# Swapping side chains on a minibinder for a bacterial monooxygenase

Our target was the antibiotic biosynthesis monooxygenase from Saccharibacillus.

Target sequence: MIIIHADMQIKPEKREAFLQTVQALVAGSQAEDGCLRYTLTQDVSNLDRFTMVEVWADEEAVQLHNASSHFTGFFKVSTDFFALPLKVEKFVAADQ

Starting minibinder: DPRKYLNPEDRRIERTLFELLELLERVGKRAYAALVRAYKRALARSRGPADREEITKDFKFKAQMLSYNVAMIRSDIKQALRRLYREAVARQ

This is the structural model for those sequences.
Amino acid sequence: MIIIHADMQIKPEKREAFLQTVQALVAGSQAEDGCLRYTLTQDVSNLDRFTMVEVWADEEAVQLHNASSHFTGFFKVSTDFFALPLKVEKFVAADQ
Amino acid sequence: DPRKYLNPEDRRIERTLFELLELLERVGKRAYAALVRAYKRALARSRGPADREEITKDFKFKAQMLSYNVAMIRSDIKQALRRLYREAVARQ
């Protein structure tokens, strides 16, 4: 079981466009067979800071996700949204 | 301090993992520098503002994908270190 936290700092003027654009990424990712969780969260103390909380069945599921059109498509249009470089952490956990 | 529980084999593995982290950062920097050189070359050959905009979008996409891939590998190495320390403590 693979856990990923992707921390995104969004430009304030781009927040609404980011939230509209990210919907396809969330929907596409949640539809993948190996996706156990794909949830966008917002920091209550910083409304422009978001974390994607992801849980994947295994490493192959992560590789399929990274190659998906919804993932690569989001990255192609999202580069103008970010105020800071994307920050990603990955953890390997025992299956439940 | 879990490092005090490392046996000699564990210490060799730990050293290798730290060397891999250093290598990853050097390779990441070289890859980014290569992206910047290709970007500058493409801008110099551009045919106008619209062409430059597309060239810049492509560079930003590739730079973001490089950063993402480096972060994923860094996390794997750090997880291996955490596992090494956890196993050493558990042997007590």

Every structure and binding change here came from computer prediction, with nothing measured.

## 1. Position 79

The first variant swapped Q to N at position 79 of the binder, and it was predicted to bind more favorably than the start. Glutamine had rested against the target's V92 and hydrogen-bonded to its backbone. Asparagine bonded to the backbone of target K90 instead, perhaps an easier reach for the shorter amide. This became the parent sequence, our basis for the next comparison.

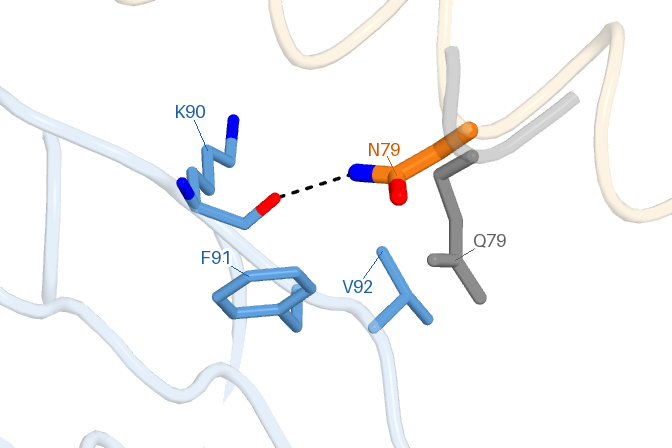
Q to N at position 79, with the old side chain gray, the new one orange, and target K90, F91 and V92 blue. In every panel, a dashed line is a polar contact in that particular model; the text follows the consensus of the predictions, so the two can differ.

## 2. Positions 64 and 73

Following Q to L at position 64 and I to S at position 73, predicted binding was enhanced. Glutamine had touched target F75, T79 and F82 and hydrogen-bonded to S78. Leucine gave up that bond and settled among target F75, F82 and L86, plausibly better company for a hydrophobic side chain. Position 73 made no lasting contact, but we could not separate the two effects. Both swaps were kept.

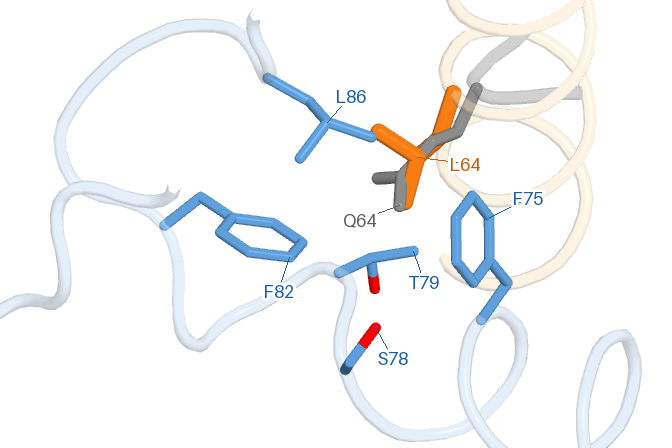
Q to L at position 64, among target F75, S78, T79, F82 and L86.

## 3. Positions 60 and 83

Next came K to I at position 60 and R to K at position 83. Judged against the parent sequence, the modelled hold was far looser. The binder's K60 had touched target T79 and formed a salt bridge with D80, which isoleucine cannot do, while binder R83 had no regular partner. The variant could not be placed reliably, so its contacts were unknown.

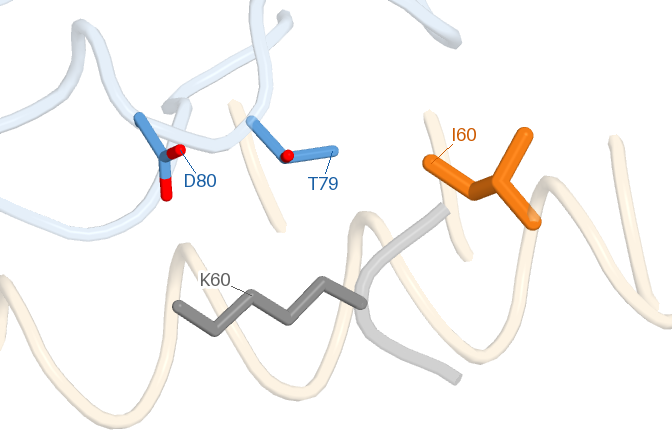
K to I at position 60, overlaid on the earlier pose beside target T79 and D80.

## 4. Positions 61 and 75

What F to W at position 61 and S to Y at position 75 did to predicted binding was weaken it greatly. Tryptophan kept phenylalanine's contact with target K76 but lost F75. Tyrosine reached target E89 but dropped serine's bond to the K90 backbone. The salt bridge from binder K60 also disappeared. Either larger ring may have fitted poorly.

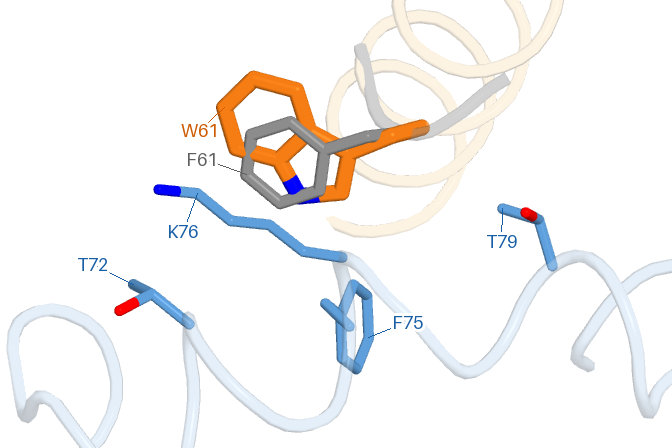
F to W at position 61, near target F75 and K76.

## 5. Position 71

Swapping A to Q at position 71 left the computed hold much tighter. Alanine had only grazed target V88. Glutamine lay against target K87 and V88 and hydrogen-bonded to the backbones of L86 and V88, while binder M72 also gained contact with V88. An amide both donates and accepts hydrogen bonds, which probably suited this exposed backbone. The swap joined the parent sequence.

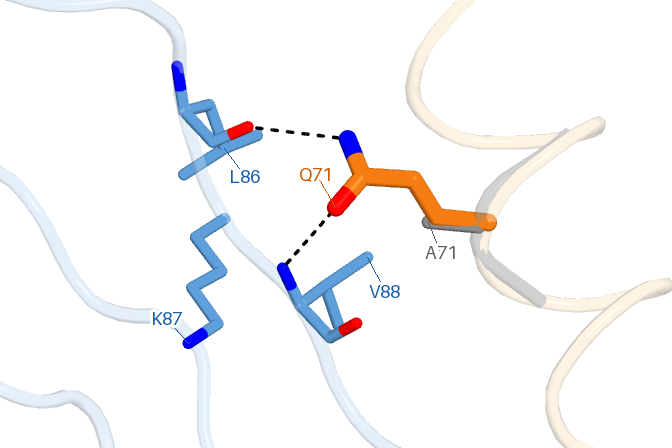
A to Q at position 71, alongside target L86, K87 and V88.

## 6. Position 68

In simulations of the complex, the variant with Y to V at position 68 was predicted to bind less favorably than the parent sequence. Tyrosine had hydrogen-bonded to target N66 and nestled against N66, F71 and V88. Valine merely brushed target L86 and V88, apparently too short to span the site. Binder M72 and N79 also lost some packing.

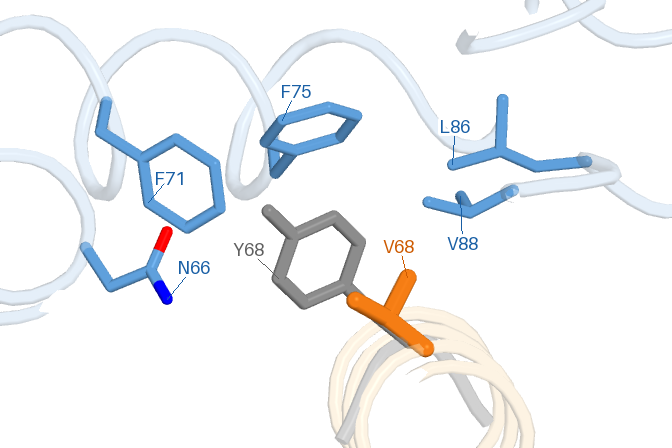
Y to V at position 68, facing target N66, F71, L86 and V88.

## 7. Position 72

After M to V at position 72, predicted binding was reduced. Methionine's long, flexible chain had reached target I4, V88 and K90, whereas valine only skimmed the last two. Binder Y68 and N79 lost some packing as well. Again, reach seemed to matter.

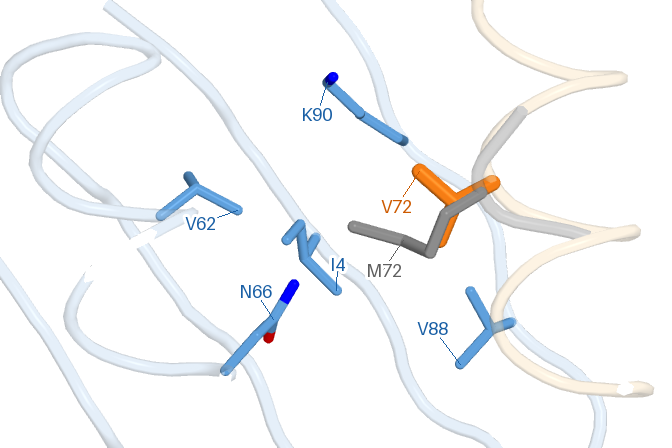
M to V at position 72, near target I4, V88 and K90.

## 8. Positions 60 and 76

With K to R at position 60 and D to P at position 76, the modelled hold was looser than the parent sequence's. Arginine still touched target T79. Proline removed a like charge near target E59, but also aspartate's salt bridge with target K90, and contacts shifted elsewhere along the helix. The lost bridge, or proline's tendency to distort helices, could have been responsible.

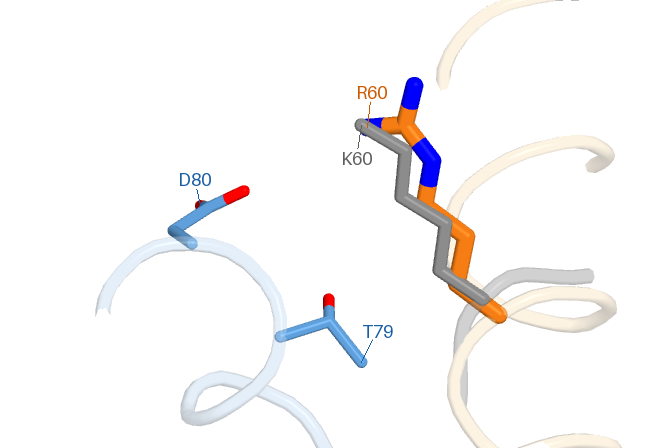
K to R at position 60, beside target T79 and D80.

## 9. Position 68

What did Y to H at position 68 do? It weakened predicted binding sharply. No dependable arrangement of the complex emerged, so we could only suspect that the smaller, more polar ring failed to replace tyrosine against target N66, F71 and V88.

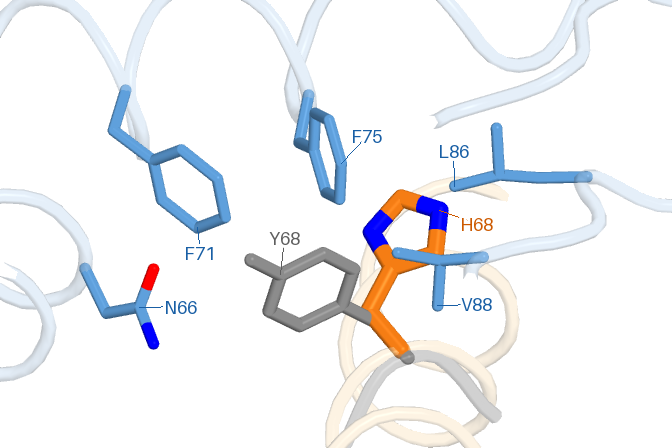
Y to H at position 68, overlaid on the earlier pose near target N66, F71 and V88.

## 10. Positions 71 and 75

Together, Q to R at position 71 and S to Y at position 75 left the computed hold much looser. Arginine made only glancing contact where glutamine had bonded to target L86 and V88. Tyrosine touched target E89 and K90 without serine's hydrogen bond. Both positions had let go of the target's backbone, so neither could take the blame alone.

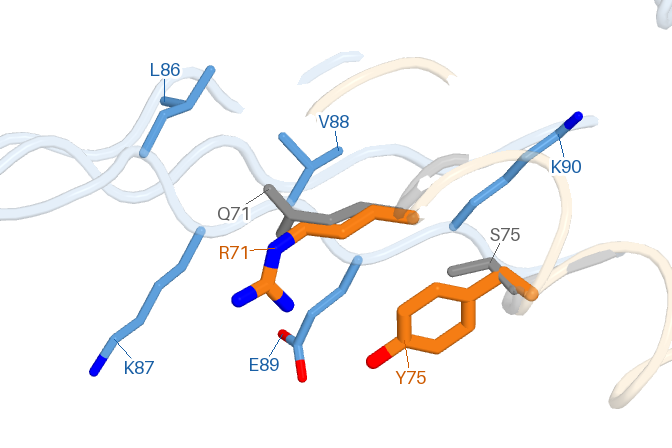
Q to R at position 71 and S to Y at position 75, along target L86 through K90.

## 11. Position 75

In simulations, the variant with S to E at position 75 was predicted to bind about as favorably as the parent sequence. Glutamate preserved the bond to target K90's backbone and added contact with E89, while binder M72 lost target I4. A longer side chain seemed tolerable when that bond survived. Serine stayed.

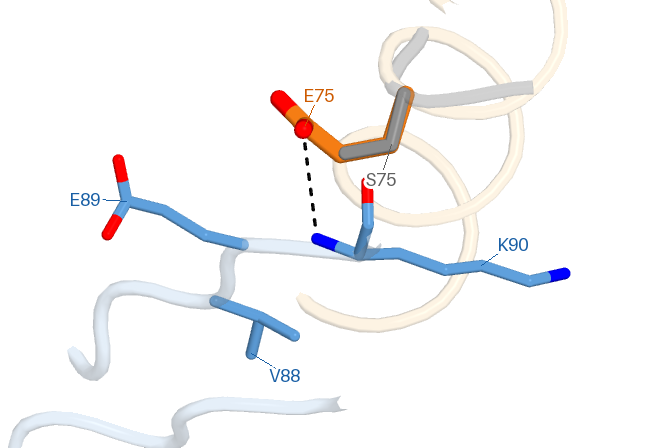
S to E at position 75, beside target V88, E89 and K90.

## 12. Positions 61 and 68

Following F to G at position 61 and Y to L at position 68, predicted binding fell steeply. Glycine scarcely met the helix where phenylalanine had covered target F75 and K76. Leucine found target F75, L86 and V88 but lost N66 and F71. Either missing ring, or glycine's flexibility, might have contributed.

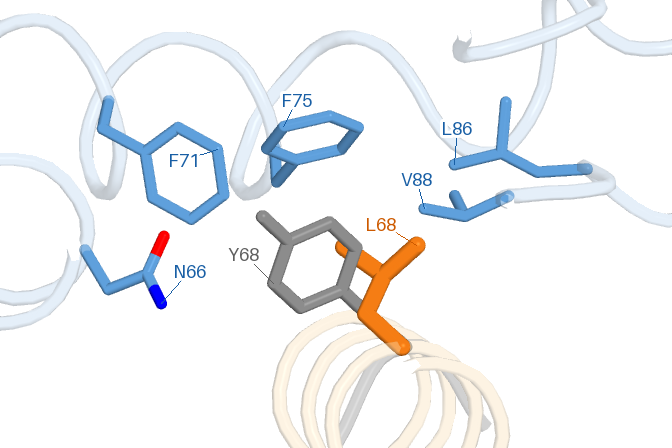
Y to L at position 68, among target N66, F71, F75, L86 and V88.

## 13. Positions 52 and 71

Then came R to K at position 52 with Q to G at position 71. Against the parent sequence, the expected hold was far looser, and the binder's placement was uncertain. Binder R52 had had no stable partner, so the likelier cause, though not isolated, was losing the side chain that bonded to target L86 and V88.

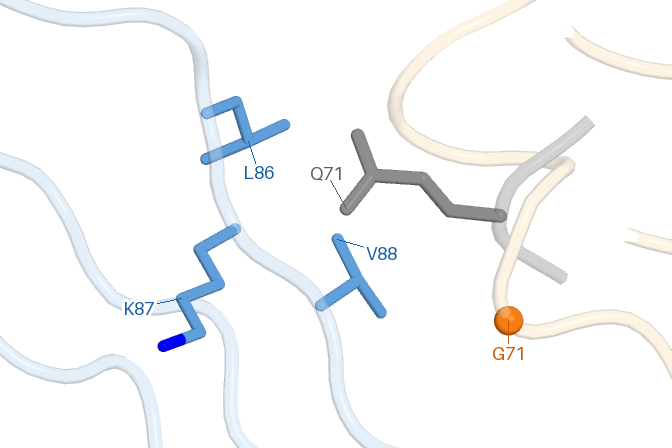
Q to G at position 71, alongside target L86, K87 and V88.

## 14. Position 71

What Q to I at position 71 did alone was weaken predicted binding severely. There was no trustworthy complex to inspect, but isoleucine's side chain cannot form hydrogen bonds. That fitted the idea that this stretch of target backbone needed a polar partner with glutamine's geometry.

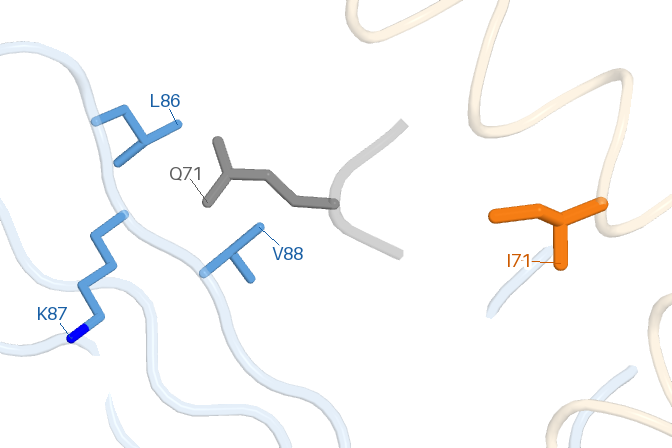
Q to I at position 71, overlaid on the earlier pose beside target L86, K87 and V88.

## 15. Position 83

Swapping R to K at position 83 left the computed hold about as it was, and arginine stayed. Neither residue engaged the target steadily. Looking back, this pointed to isoleucine at position 60 as the trouble in variant 3, although the parent sequence had since changed.

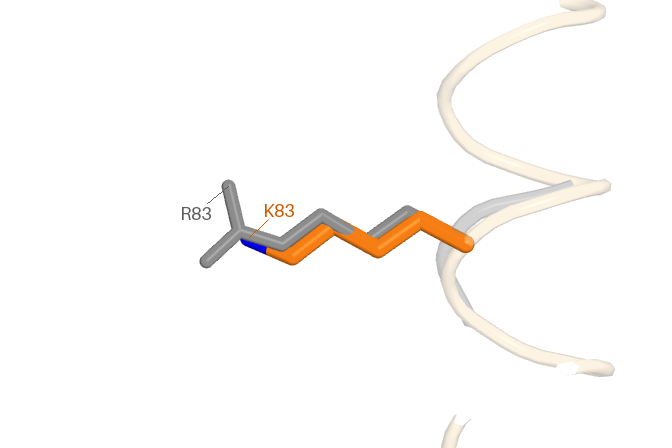
R to K at position 83, with no target residue close enough to draw.

## 16. Positions 73 and 83

With S to T at position 73 and R to K at position 83, the simulated variant was expected to bind about as favorably as the parent sequence. Both swaps were conservative, and neither position had a lasting target contact before or after. Neither was kept.

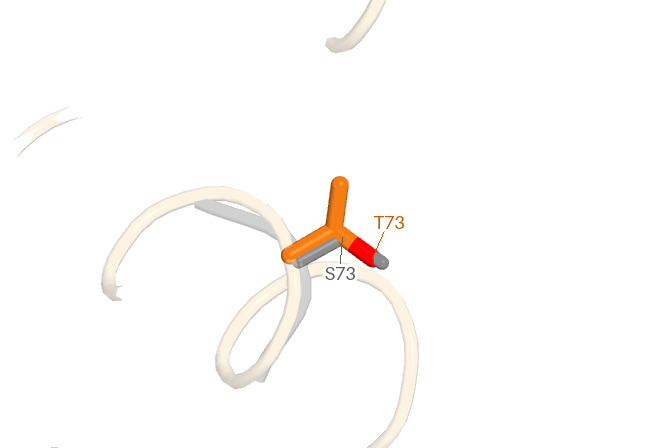
S to T at position 73, with no target residue close enough to draw.

## 17. Positions 61 and 71

Following F to Y at position 61 and Q to S at position 71, predicted binding was greatly reduced. Tyrosine retained the contacts with target F75 and K76. Serine touched target V88 but made none of glutamine's backbone bonds. Its short reach was the likelier explanation, though tyrosine was never tested alone.

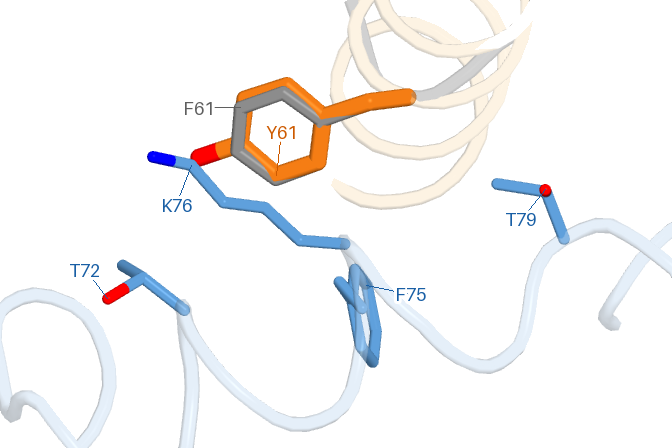
F to Y at position 61, near target F75 and K76.

## 18. Position 60

Judged against the parent sequence, K to R at position 60 gave a modelled hold neither clearly firmer nor looser. Arginine kept target T79 and added a salt bridge with D80, without evident benefit, so lysine stayed. This implicated the proline in variant 8.

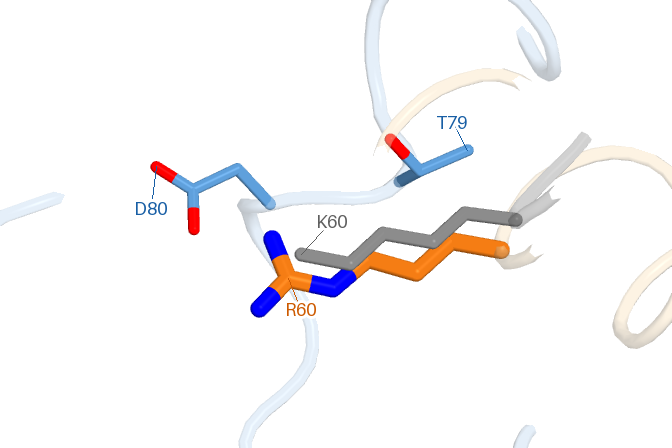
K to R at position 60, beside target T79 and D80.

## What this target wanted

Variant 5 was the overall best, with far stronger predicted binding than the start. It carried L64, Q71, S73 and N79.

Final sequence: DPRKYLNPEDRRIERTLFELLELLERVGKRAYAALVRAYKRALARSRGPADREEITKDFKFKALMLSYNVQMSRSDIKNALRRLYREAVARQ

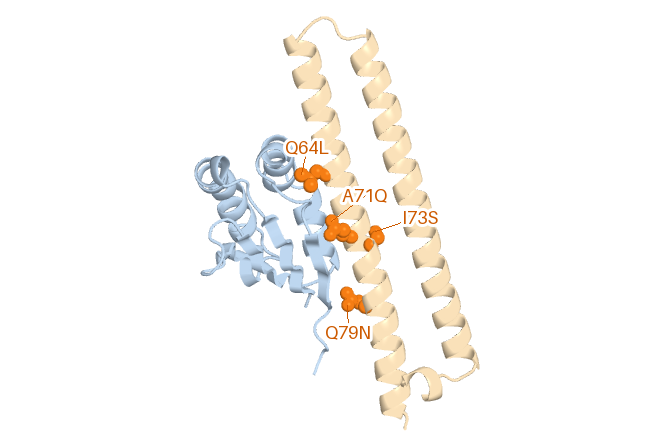
The final complex, with the target pale blue, the binder pale orange, and side chains differing from the start as orange spheres.

The predictions favored a binder whose second helix offered two kinds of chemistry. Polar side chains met the target's backbone from L86 to K90: above all glutamine at 71, with asparagine at 79 and serine or glutamate at 75. Large side chains covered the hydrophobic surface: tyrosine at 68, which also bonded to target N66, and methionine at 72, with less direct support for phenylalanine at 61 and leucine at 64. Around these, the predictions favored lysine or arginine at 60, and aspartate at 76 opposite target K90.

They disfavored smaller residues at 68 and 72, and every alternative tried at 71. On the evidence of paired swaps, they also argued against isoleucine at 60, tyrosine at 75 and proline at 76.